The target is a helix-turn-helix domain protein from Bacillota.

Target sequence: MNSIKSFREKLGLTQQELADALSIERSTVTKWETGMAMPRASKLPDIAEILHCQINDLYVTIEEAKDKAGA

Starting minibinder sequence: SSAIIDRLREVGREDPIAAAKFFSENRDEYAKLFSPDQMRILDQAAGDVLGGGPSPEDTIKAARVFLQVFEKFAREVEAAQ

All structures and binding effects described here are computed predictions, and none has been measured.

Introduced into the starting design, Q44F in binder helix 3 is predicted to impair binding. Q44 rests against target M38, but with phenylalanine there the binder cannot be placed reliably on the target. The rigid ring may fit poorly where a flexible, polar side chain sat. The starting design remains the current lead.

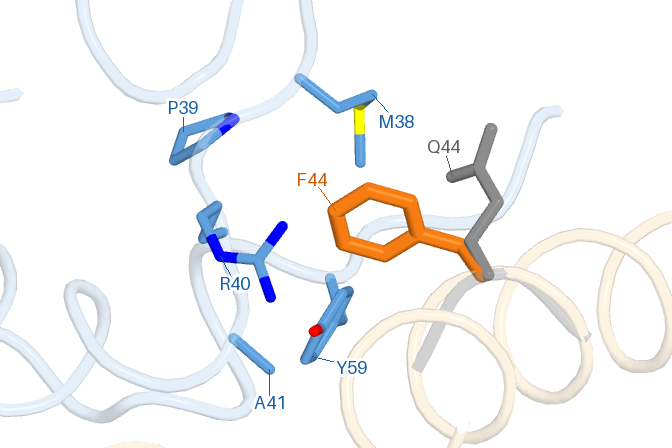
Q44F overlaid on the earlier design's pose, with the old side chain in gray, the new one in orange and target M38, P39, R40, A41 and Y59 in blue. These views use one predicted model apiece and draw its polar contacts as dashes; the text goes by what most predictions agree on, which may be fewer bonds.

Swapping in K61R and F73M, both in helix 4, is expected to make a stronger binder. K61 lies against target S42, whereas R61 forms a salt bridge with target D46. M73 gives up the contact F73 had with target T61. Elsewhere, binder D58 gains a hydrogen bond to target S42, and binder D37 loses its hold on target T61 and I62. The salt bridge may outweigh these losses, though this candidate alone cannot separate the swaps. Both are carried forward.

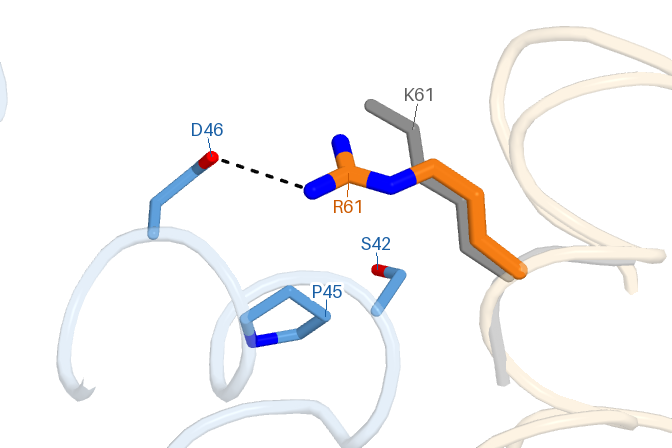
K61R with target S42, P45 and D46.

If the current lead takes on G51D in helix 3, its complex with the target is predicted to form more readily. G51 has no steady contact with the target, while D51 just reaches R40 in a target loop. A negative charge near that arginine plausibly helps even without close packing. The swap is kept.

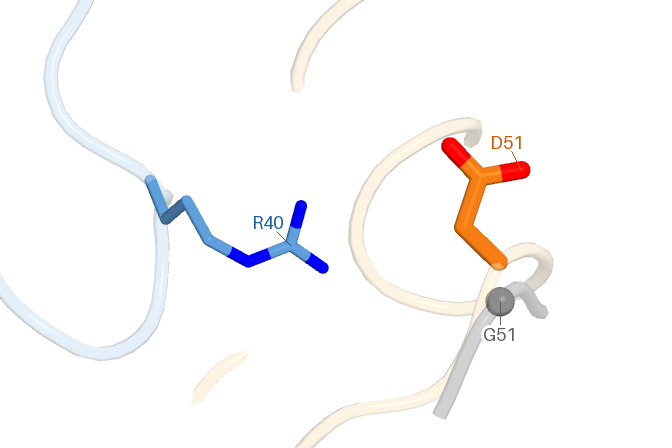
G51D beside target R40.

With D58A and V69A together in helix 4, predicted binding goes down sharply. In the current lead, D58 grazes target S42 and V69 sits against target Y59; the candidate has no dependable binding mode. Less nonpolar contact with the tyrosine, loss of the aspartate, or both could be responsible. Neither swap is kept.

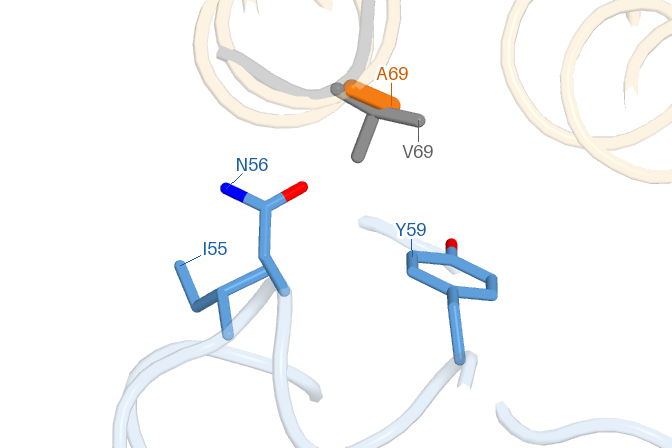
V69A overlaid on the earlier design's pose, near target I55, N56 and Y59.

The computed outcome of pairing D48F in helix 3 with Q68N in helix 4 is a large loss of binding. D48 nestles against target R40 and A41, with a salt bridge to the arginine and backbone-mediated hydrogen bonds to both, and Q68 leans on target I55. The candidate's position on the target is uncertain. Phenylalanine cannot supply the carboxylate's polar interactions and asparagine has less reach than glutamine, so either swap may contribute. Both are dropped.

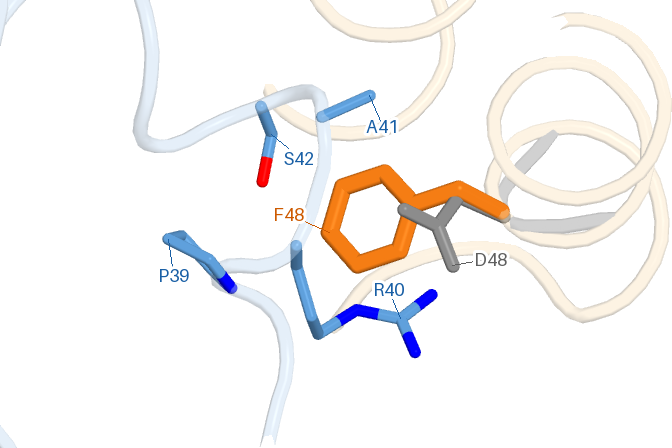
D48F overlaid on the earlier design's pose, with target P39, R40, A41 and S42.

The R61K candidate, which restores the original lysine in helix 4, looks in the prediction like a worse binder than the current lead. Both side chains contact target S42, but only arginine forms the salt bridge with target D46. Because M73 stays in place, this comparison isolates the benefit of R61, which is retained. Positive charge alone seems insufficient, and the longer reach and broad guanidinium group of arginine probably suit the aspartate better.

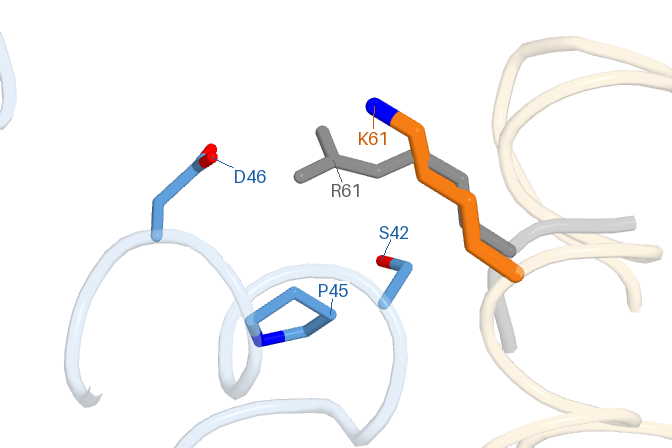
R61K with target S42, P45 and D46.

Swapped into helix 4 of the current lead, Q68M severely impairs modelled binding. Q68 fits against target I55, whereas methionine only brushes it despite being more hydrophobic. The backbone hydrogen bond from binder G52 to target R40 also disappears, as does the contact of binder A62 with target S42. These distant losses suggest a shift in how the whole binder sits. Q68 stays.

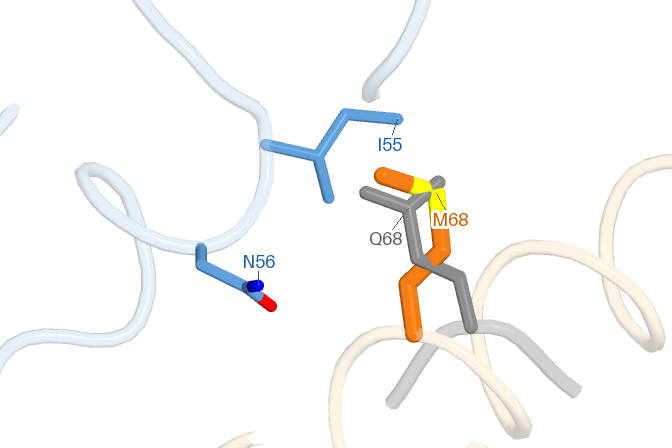
Q68M next to target I55 and N56.

Swapping in R61W is expected to leave a much weaker binder. R61 touches target S42 and pairs with target D46, and with tryptophan no well-defined complex emerges. The indole cannot form a salt bridge, and its bulk may explain why it fares worse than lysine. The current lead is unchanged.

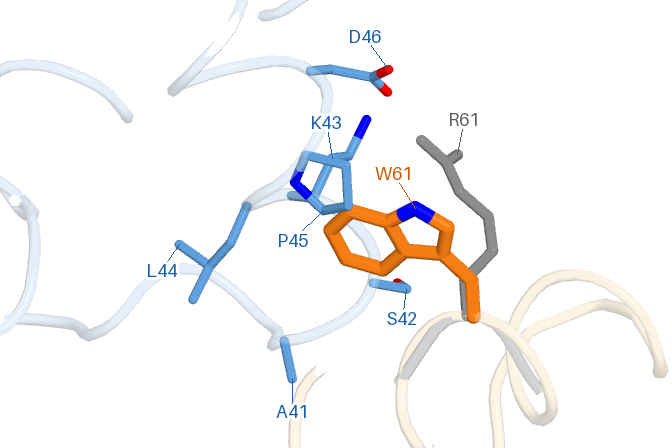
R61W overlaid on the earlier design's pose, with target residues A41 through D46.

If the binder undergoes D58Q in helix 4, the complex is predicted to form less readily. Aspartate and glutamine both make only glancing contact with target S42, so the contacts do not explain the decline. The negative charge may matter, perhaps by helping to position binder R61 one helical turn away. D58 is retained.

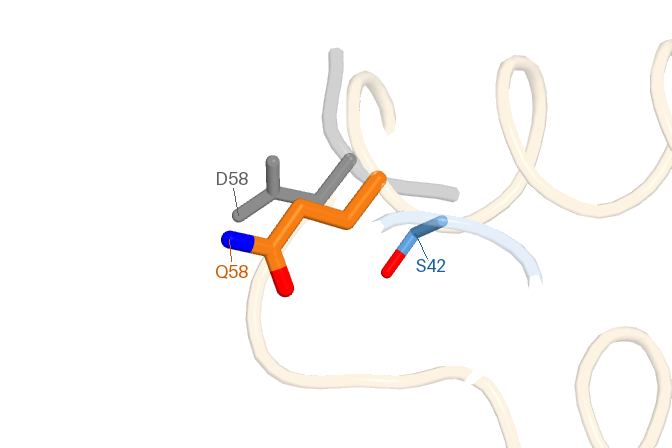
D58Q beside target S42.

With Q44F, now made in a design that carries G51D, K61R and F73M, computed binding falls steeply. This time the phenylalanine is modelled against target M38, just as the glutamine is, and the contacts offer no clear cause. An aromatic ring beside a methionine is often favorable, yet this one is disfavored in both backgrounds and is again discarded.

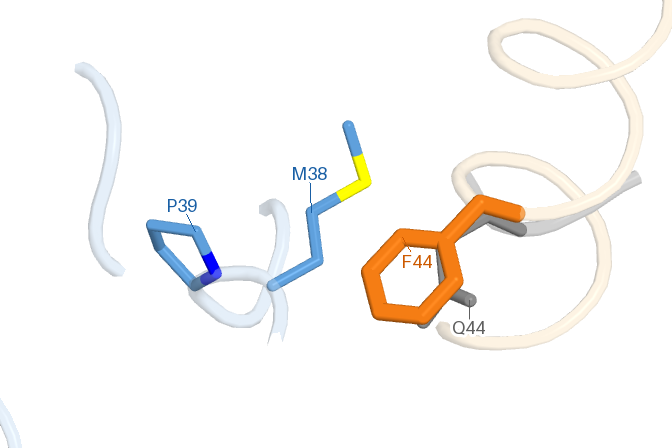
Q44F with target M38 and P39.

The predicted outcome of Q68A is a loss in engagement of the target. Alanine gives up the glutamine's contact with target I55 and only skims target N56. Binder R61 gains a contact with target P45, apparently too little to compensate. Since methionine also does poorly here, the position seems to favor glutamine's combination of length and a polar tip, and the current lead keeps it.

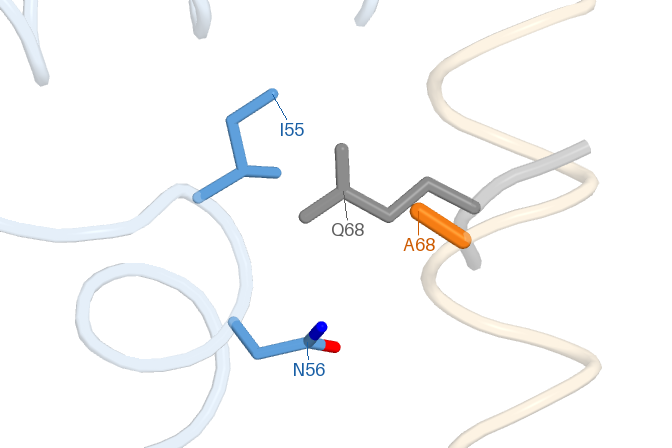
Q68A next to target I55 and N56.

The candidate with D48N in helix 3 and V65I in helix 4 is modelled as a far worse binder than the current lead. Before the swaps, D48 engages target R40 and A41, and V65 is tucked among target A41, P45 and I55. Afterwards, the binder has no reliable placement. Both swaps look conservative, but asparagine removes the charge needed for the salt bridge, and isoleucine adds a carbon where space may be tight. Their effects cannot be separated, and neither is adopted.

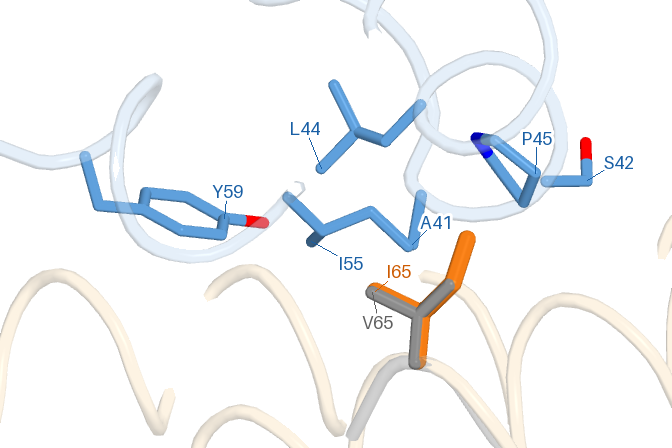
V65I overlaid on the earlier design's pose, among target A41, S42, L44, P45, I55 and Y59.

Placed alone into the current lead, D48Y is predicted to impair binding greatly. The aspartate's salt bridge and hydrogen bonds at target R40 and A41 give way to an arrangement too uncertain to interpret. With no accompanying swap, the loss traces to position 48, where a large, neutral ring presumably matches neither the space nor the charge. D48 stays.

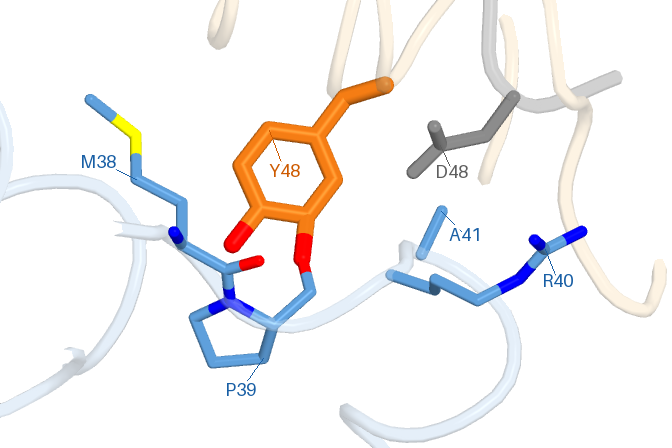
D48Y with target M38, P39, R40 and A41.

Swapping in D58T is expected to weaken the binder. Threonine, like aspartate, makes only marginal contact with target S42. Farther along helix 4, binder K72 gains a salt bridge with target E64, while binder E76 brings a like charge near that same glutamate. These opposing changes leave the cause unclear, although the result agrees with D58Q in suggesting a preference for aspartate. The swap is dropped.

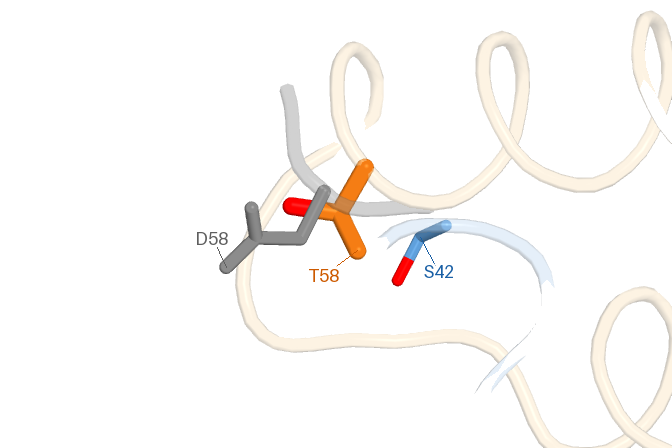
D58T beside target S42.

If helix 4 receives both D58L and V65Y, the complex is predicted to form much less readily. D58 lightly touches target S42 and V65 fills the space among target A41, P45 and I55, whereas the candidate settles into no clear binding mode. Tyrosine may be too large for the valine's site, but leucine also removes an aspartate that the single swaps favor, so neither can be blamed alone. The current lead stands.

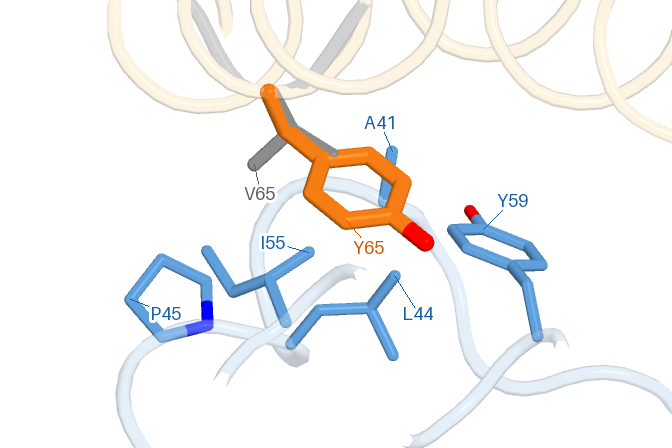
V65Y overlaid on the earlier design's pose, among target A41, L44, P45, I55 and Y59.

With A62Y in helix 4, modelled binding drops a long way. The methyl group of A62 sits directly against target S42, and the tyrosine candidate cannot be positioned with any certainty. The helix probably approaches the target too closely here to admit a ring. A62 is retained.

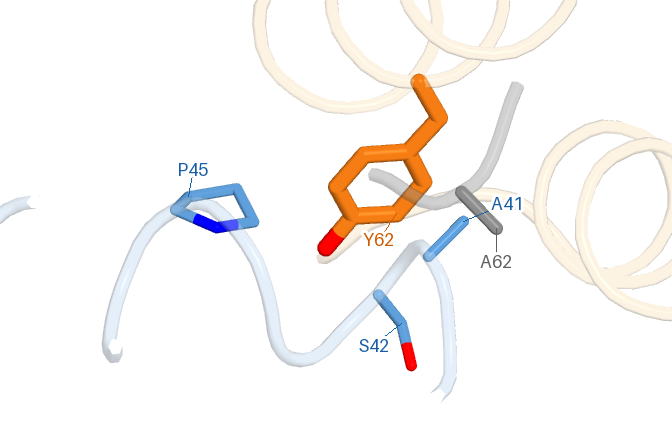
A62Y with target A41, S42 and P45.

The computed outcome of I41V with D48S, both in helix 3, is a loss of binding. V41 still meets target Y59, as I41 does. S48 preserves the hydrogen bonds to target R40 and A41 and stays close against A41, but loses the salt bridge and packing with R40. That loss is a plausible cause, though the smaller side chain at position 41 may contribute. The surviving hydrogen bonds could explain why the decline is milder than in the other candidates that replace D48. Neither swap is kept.

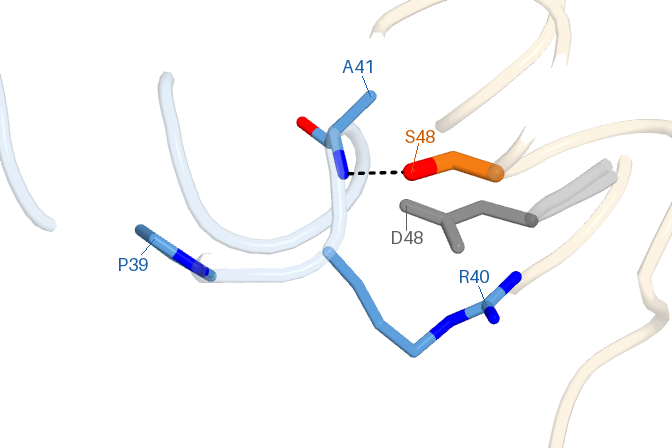
D48S with target P39, R40 and A41.

The A45V candidate, altered in helix 3, looks in the prediction like a far better binder than the current lead. A45 scarcely reaches target Y59, whereas valine presses against it. Elsewhere, binder D37 regains contact with target I62, binder Q68 gains a backbone hydrogen bond with target N56, and binder K72 forms a salt bridge with target E64. The added methyl groups probably fill a gap beside the tyrosine and help seat this end of the interface. The swap is kept.

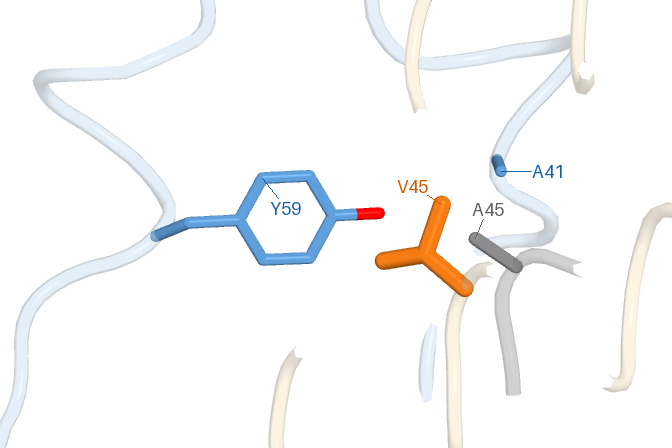
A45V with target A41 and Y59.

The best design overall carries A45V, G51D, K61R and F73M. It is predicted to bind far better than the starting design, and its interface is modelled with confidence.

Final sequence: SSAIIDRLREVGREDPIAAAKFFSENRDEYAKLFSPDQMRILDQVAGDVLDGGPSPEDTIRAARVFLQVFEKMAREVEAAQ

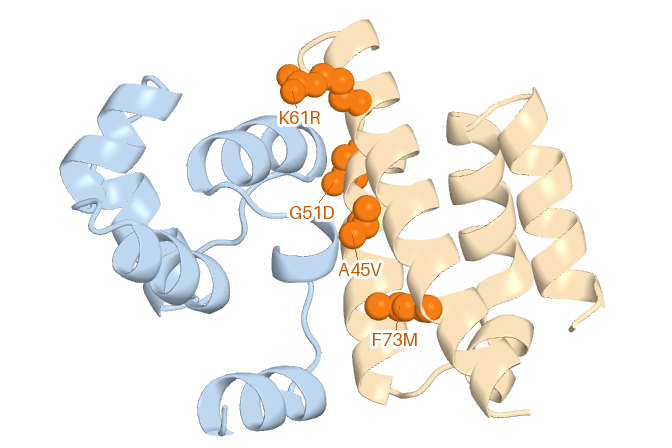
The whole final complex, with the target in pale blue, the binder in pale orange and the side chains from A45V, G51D, K61R and F73M as orange spheres.

The predictions favor a binder that meets this target with helices 3 and 4 and complements its charges. Target R40 calls for aspartate at binder positions 48 and 51, both of which form salt bridges with it in the final model, supported by a backbone hydrogen bond from binder G52. Target D46 is better served by arginine than by lysine at binder position 61.

Around target Y59, the favored side chains are aliphatic and of moderate size: binder I41, V45, V65 and V69, with V65 also contacting target A41, P45 and I55. Of these, only V45 has its benefit isolated by a single swap. The predictions also prefer a small alanine at binder position 62 and aspartate at 58, both facing target S42, and glutamine at 68, near target I55 and N56. Binder D37 and K72 add contacts at the edge but are never varied, and M73 has no demonstrated benefit of its own.

The changes to avoid are aromatic rings at binder positions 44, 48, 61 and 62, loss of the aspartate at 48 or 58, and nonpolar replacements for Q68. Paired swaps also caution, less firmly, against enlarging V65 or trimming V69. Added bulk is predicted to pay where it is modest and matches its neighbor on the target, as with an acid beside R40 or a valine beside Y59.